Engineer: What is the target, and where does the binder sit?

Analyst: It is a nuclear transport factor 2 family protein from Acidobacteriota. The binder, a nanobody, is modelled against two helical stretches, a strand and neighbouring loops. All structures and outcomes here are computed predictions, and none has been confirmed by experiment.

Engineer: The target sequence is: MSESDNTKVVESIFANFGRGDVPGVLAALAEDVEWLIPGPSIIPYAGLRRGHEEVAQFFMALGGAVEFEQFEPREFVAQGDTIIVLGFERGRVRATEKVFDNPWAMRFQLRRRRVVSFRSYEDTAAVAAAFSPQ

The starting nanobody is: QVQLQESGGGLVQPGGSLRLSCAASGDVDSINAVGWYRQSPGKQRELVATISRSGGTLHVYSVKGRFTISRENAKNAWYLQMNSLKPEDTGVYYCHAIQSILTHSWGQGTQVTVSS

Numbering runs sequentially along each chain, without an antibody scheme. Each trial is compared with the parent sequence, the best design so far. The first changes the binder's serine 52 to methionine and isoleucine 101 to leucine. What do those residues touch?

Analyst: Ser52, in CDR2, rests against the target's Pro23. Ile101, in CDR3, meets the target's Phe17, Gly18 and Phe71, with a backbone hydrogen bond to Gly18. The pair gives a large predicted loss, with no reliable bound arrangement. Methionine may crowd Pro23, but the two effects cannot be separated.

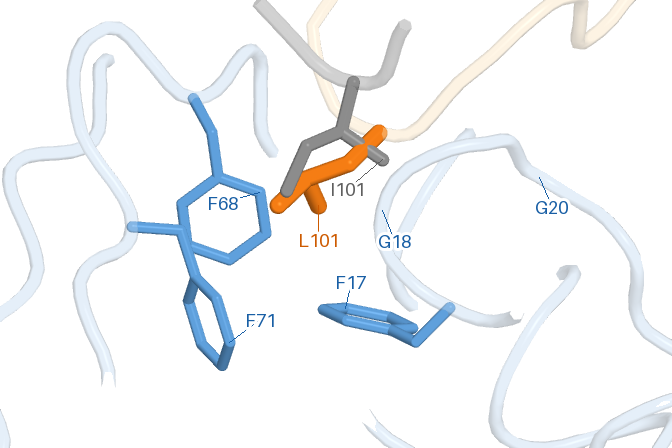
Isoleucine 101 to leucine is shown near the target's Phe17, Gly18, Phe68 and Phe71, with the old side chain gray, the new one orange and target residues blue. Throughout, dashed lines are the polar contacts of just the one model drawn; a bond that most other predictions lack is treated as absent in the text.

Engineer: What about threonine 57 to arginine, leucine 58 to phenylalanine and leucine 102 to valine?

Analyst: In CDR2, Thr57 grazes the target's Pro23, and Leu58 nestles against its Val22, Ala56 and Met60. In CDR3, Leu102 lies along target residues Phe68, Glu69 and Gln70. These replacements are expected to hurt badly, and the binder's placement becomes uncertain. Phenylalanine could be too bulky, or valine too short.

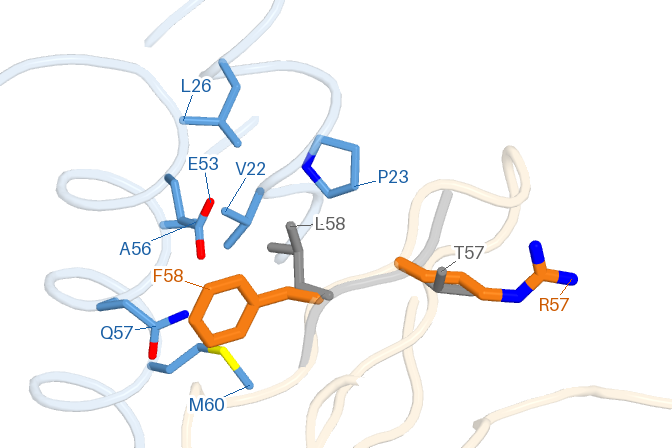
Leucine 58 to phenylalanine and threonine 57 to arginine are overlaid on the parent's pose near the target's Val22, Pro23, Ala56 and Met60.

Engineer: And leucine 58 to isoleucine with glutamine 99 to tyrosine?

Analyst: Leu58 occupies that hydrophobic patch, while Gln99, in CDR3, only brushes the target's Arg19. The result is a large predicted gain, and this becomes the parent sequence. Ile58 keeps the same partners, and Tyr99 remains marginal. The binder's Thr50 now reaches target Met60, and its Tyr61 forms a backbone hydrogen bond with target Gln57. Isoleucine's branching may seat this region better, though tyrosine could also contribute.

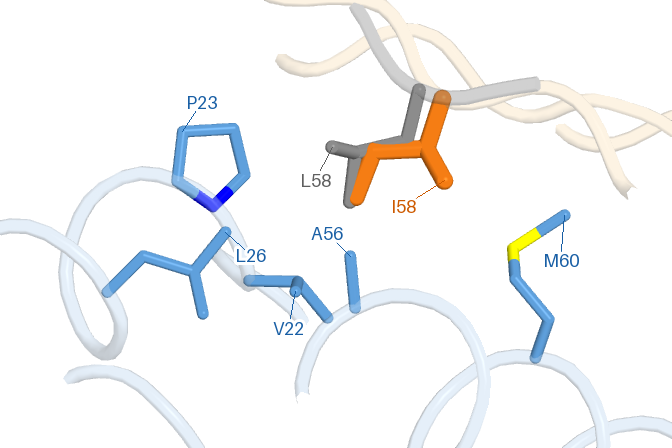
Leucine 58 to isoleucine is shown among the target's Val22, Ala56 and Met60.

Engineer: Next come histidine 59 to asparagine, tyrosine 99 to glutamine and isoleucine 101 to lysine.

Analyst: His59, in CDR2, has a backbone hydrogen bond to the target's Gln57, and Tyr99 skims Arg19. Ile101 now touches Phe68 as well as Phe17, Gly18 and Phe71. The predicted loss is large, leaving no dependable model of the complex. Burying lysine's charge among phenylalanines is a plausible cause, although all three changes remain suspects.

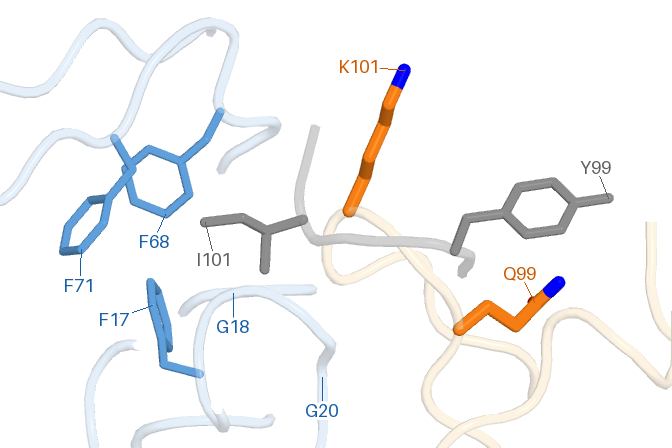
Isoleucine 101 to lysine and tyrosine 99 to glutamine are shown with the target's Phe17, Gly18, Phe68 and Phe71.

Engineer: How does isoleucine 58 to tyrosine fare by itself?

Analyst: Ile58 fits against the target's Val22, Ala56 and Met60. This single replacement is expected to hurt severely, and the binder finds no convincing position. The patch accepts leucine and isoleucine, so it probably lacks room for a rigid aromatic ring with a polar tip.

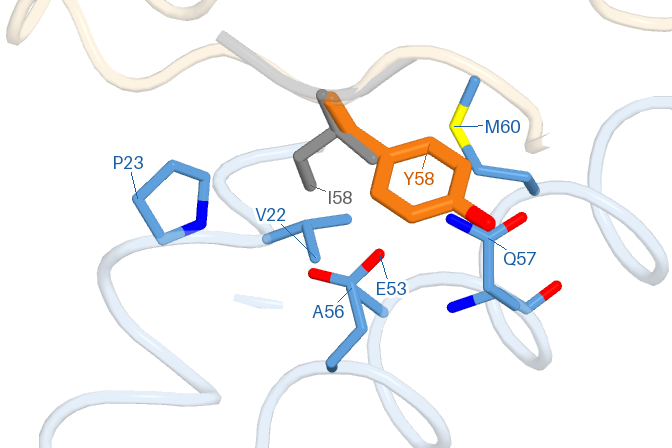
Isoleucine 58 to tyrosine is overlaid on the parent's pose beside the target's Val22, Ala56 and Met60.

Engineer: Take serine 52 to leucine with isoleucine 101 to glycine.

Analyst: Ser52 adjoins the target's Pro23, and Ile101 fills the space beside its phenylalanines. This brings a large predicted loss and an unresolved binding mode. Glycine removes the hydrophobic side chain and may loosen the loop, while leucine may crowd Pro23.

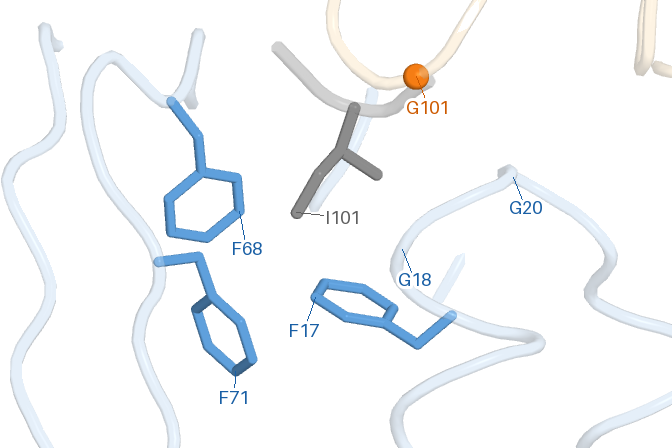
Isoleucine 101 to glycine is overlaid on the parent's pose near the target's Phe17, Phe68 and Phe71.

Engineer: What happens with alanine 33 to histidine, serine 52 to leucine and histidine 104 to leucine?

Analyst: Ala33, in CDR1, lightly touches the target's Gly20, and Ser52 meets Pro23. His104, in CDR3, leans on the target's Glu67 and hydrogen bonds to it. Together they are expected to hurt greatly, with no trustworthy placement. Leucine cannot make that hydrogen bond, and the other two replacements add bulk where space may be limited.

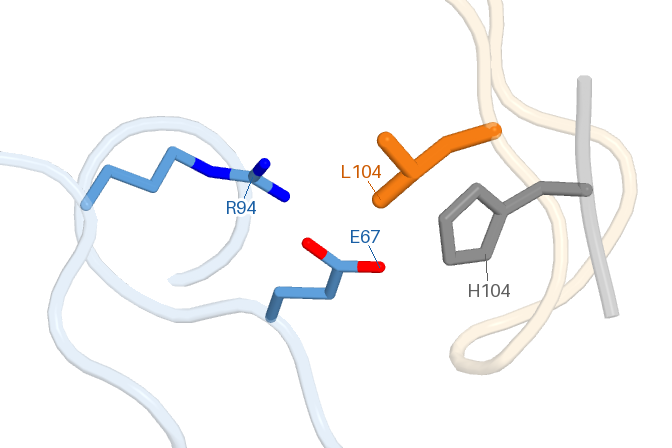
Histidine 104 to leucine is shown beside the target's Glu67 and Arg94.

Engineer: And tyrosine 99 to asparagine, isoleucine 101 to leucine and leucine 102 to tyrosine?

Analyst: These CDR3 residues respectively graze the target's Arg19, sit among its phenylalanines and follow its strand from Phe68 to Gln70. A large predicted loss follows, and the complex is too uncertain to interpret. Tyrosine may fit the strand poorly, but no replacement is isolated.

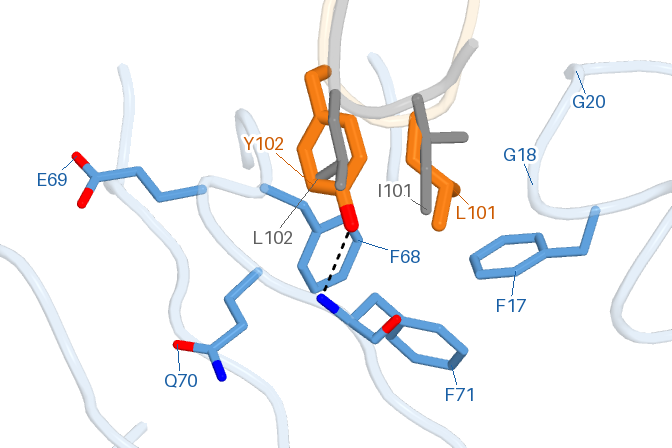
Isoleucine 101 to leucine and leucine 102 to tyrosine are shown by the target's Phe17, Phe68, Glu69, Gln70 and Phe71.

Engineer: Consider serine 52 to glycine with tyrosine 99 to tryptophan.

Analyst: Ser52 sits against the target's Pro23, with Tyr99 at the fringe of Arg19. The pair is expected to hurt substantially. Gly52 only skims Asp21 and Pro23, and Trp99 remains peripheral. The binder's Thr50 trades Met60 for Pro23, and Ile58 adds Pro23 and Leu26. In the framework, Tyr37 loses its hydrogen bond to the target's Gly63 backbone, and Gln44 leaves target Ala95. The binder seems to shift, perhaps because serine served as a spacer.

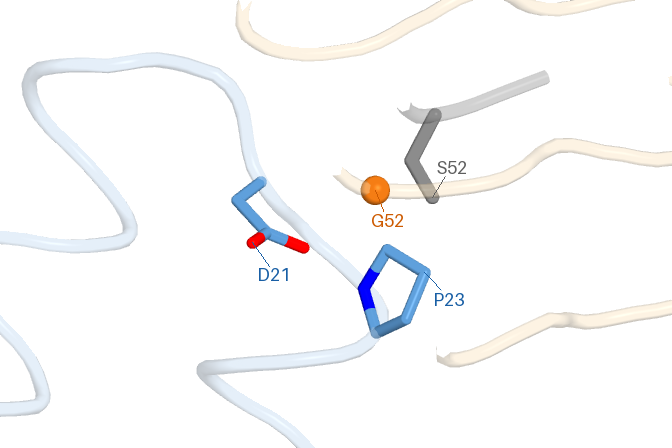
Serine 52 to glycine is shown next to the target's Asp21 and Pro23.

Engineer: What does isoleucine 98 to arginine do alone?

Analyst: Ile98, in CDR3, has only glancing contact with the target's Arg19 and Gly20. The replacement gives a clear predicted gain and enters the parent sequence. The binder's Asn32 gains a hydrogen bond to the Arg19 backbone, and Tyr37 reaches the target's Arg94. However, Arg98 lies near that same positive residue, Ile101 loses Phe71, and His104 loses its hydrogen bond and close fit with Glu67. These mixed contacts do not readily explain the gain.

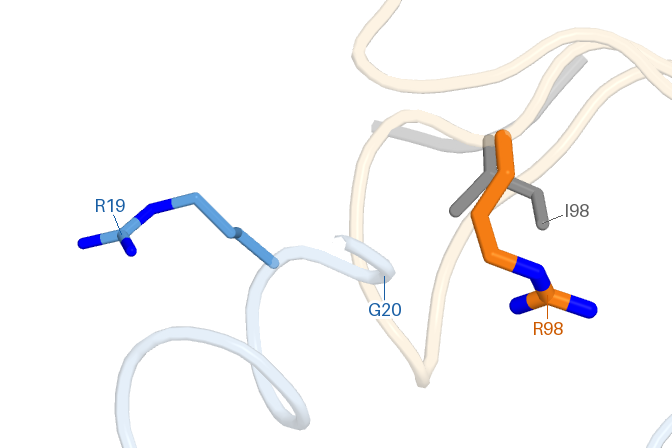
Isoleucine 98 to arginine is shown with the target's Arg19 and Gly20.

Engineer: How about alanine 33 to threonine, glycine 56 to methionine and tyrosine 99 to glutamate?

Analyst: All three sit at the margins: Ala33 by the target's Gly20, Gly56 of CDR2 by Pro23, and Tyr99 by Arg19. Here the predicted loss is large. Thr33 hydrogen bonds to the Gly20 backbone and Met56 presses against Pro23, while Glu99 forms no salt bridge with Arg19. Meanwhile, the binder's Tyr37 loses its Gly63 hydrogen bond and Arg94 contact, and His59 loses its bond to Gln57. The new contacts may push the binder away from more valuable ones.

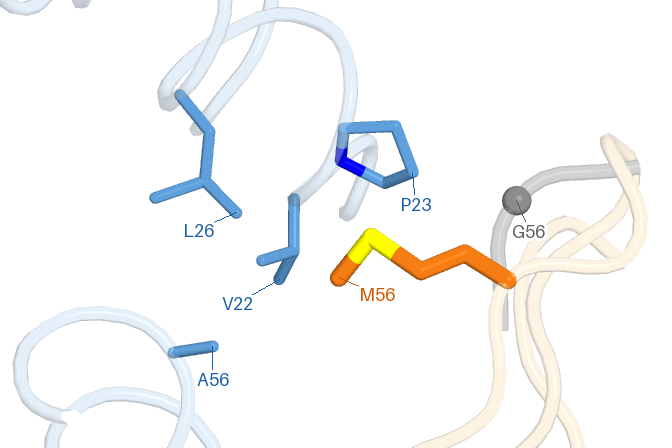
Glycine 56 to methionine is shown near the target's Val22, Pro23, Leu26 and Ala56.

Engineer: Then there is isoleucine 58 to phenylalanine with histidine 59 to threonine.

Analyst: Ile58 covers the patch around the target's Met60, and His59 bonds through the backbone to Gln57. This is expected to hurt heavily, and no credible bound structure emerges. That agrees with aromatic rings fitting poorly at 58, although threonine may share responsibility.

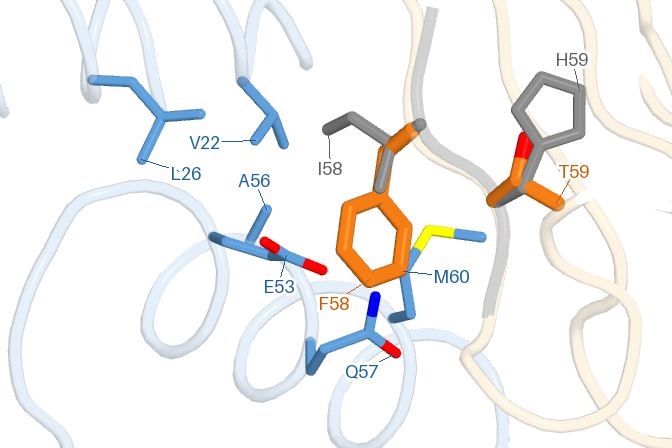
Isoleucine 58 to phenylalanine and histidine 59 to threonine are overlaid on the parent's pose near the target's Val22, Ala56, Gln57 and Met60.

Engineer: And asparagine 32 to tyrosine, glycine 56 to leucine and tyrosine 99 to glutamine?

Analyst: Asn32, in CDR1, hydrogen bonds to the target's Arg19 backbone, while Gly56 and Tyr99 brush Pro23 and Arg19. The trial ends in a large predicted loss, with the docking left in doubt. Tyrosine probably cannot reproduce asparagine's short hydrogen bond, and leucine may be too big at 56.

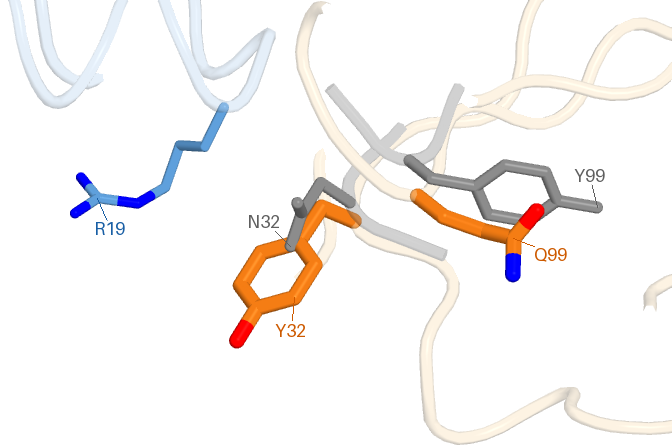
Asparagine 32 to tyrosine and tyrosine 99 to glutamine are overlaid on the parent's pose beside the target's Arg19.

Engineer: What about isoleucine 58 to proline, arginine 98 to tyrosine and leucine 102 to isoleucine?

Analyst: Ile58 holds the hydrophobic patch, Arg98 is near the target's Arg94, and Leu102 lines the target strand. The set is expected to hurt sharply, and the binder has no settled orientation. Proline may distort the backbone beside His59, though either CDR3 replacement could matter too.

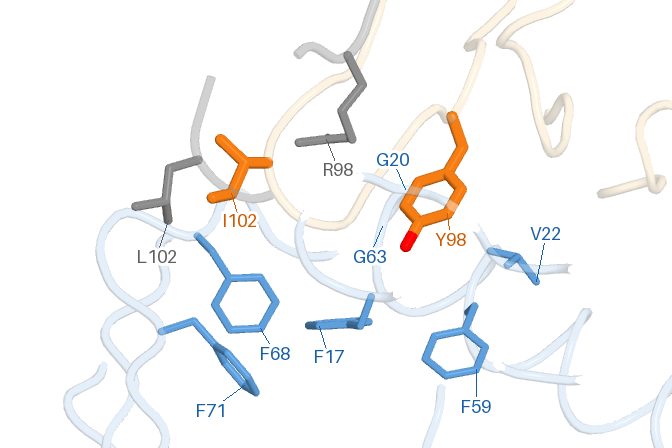
Leucine 102 to isoleucine and arginine 98 to tyrosine are shown with the target's Phe17, Gly20, Phe68 and Phe71.

Engineer: How do glycine 56 to serine, isoleucine 101 to leucine and histidine 104 to glutamate fare?

Analyst: Gly56 grazes the target's Pro23, Ile101 touches Phe17, Gly18 and Phe68, and His104 now only skims Glu67. They yield a clear predicted gain and are carried forward. Ser56 settles against Pro23, and Leu101 regains Phe71 while keeping the Gly18 backbone bond. Glu104 forms a salt bridge with the target's Arg94, though it lies near the negative Glu67, and the binder's Tyr37 loses Arg94. Closer packing and charge pairing may both contribute. Leu101 also appears in two losing trials, so its companions or the different parent sequence probably matter.

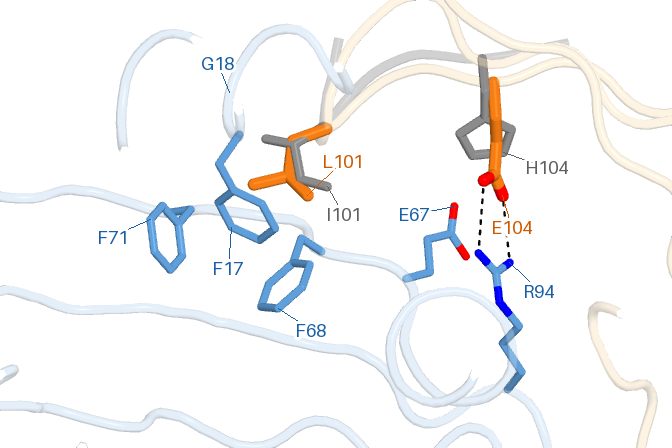
Isoleucine 101 to leucine and histidine 104 to glutamate are shown with the target's Phe17, Glu67, Phe68, Phe71 and Arg94.

Engineer: Which design comes out best overall?

Analyst: That one, with a large predicted gain over the start and a confidently modelled interface. It carries Ser56, Ile58, Arg98, Tyr99, Leu101 and Glu104.

Its sequence is: QVQLQESGGGLVQPGGSLRLSCAASGDVDSINAVGWYRQSPGKQRELVATISRSGSTIHVYSVKGRFTISRENAKNAWYLQMNSLKPEDTGVYYCHARYSLLTESWGQGTQVTVSS

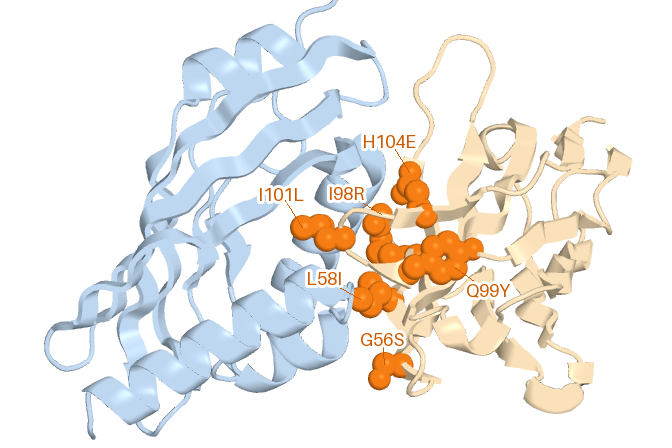
The whole final complex is shown with the target pale blue, the binder pale orange and side chains that differ from the start as orange spheres.

Engineer: So what does this target want from a binder?

Analyst: The predictions favor medium-sized aliphatic side chains at the main contacts: isoleucine at binder position 58 against the target's Val22, Ala56 and Met60, leucine or isoleucine at 101 among its phenylalanines, and leucine at 102 along its strand. Small serines at 52 and 56 appear to suit Pro23.

Around these, the favored design keeps hydrogen bonds from the binder's Asn32 to Arg19, Tyr37 to Gly63, and His59 and Tyr61 to Gln57. Its Lys64 and Glu104 pair with the target's Glu53 and Arg94. Arginine is favored at 98 for unclear reasons, and Tyr99 is retained with little direct contact.

The firmest thing to avoid is tyrosine at 58. With less certainty, since they come in combinations, the predictions also disfavor phenylalanine or proline there, lysine or glycine at 101, bulky residues at 52 or 56, and glycine at 52.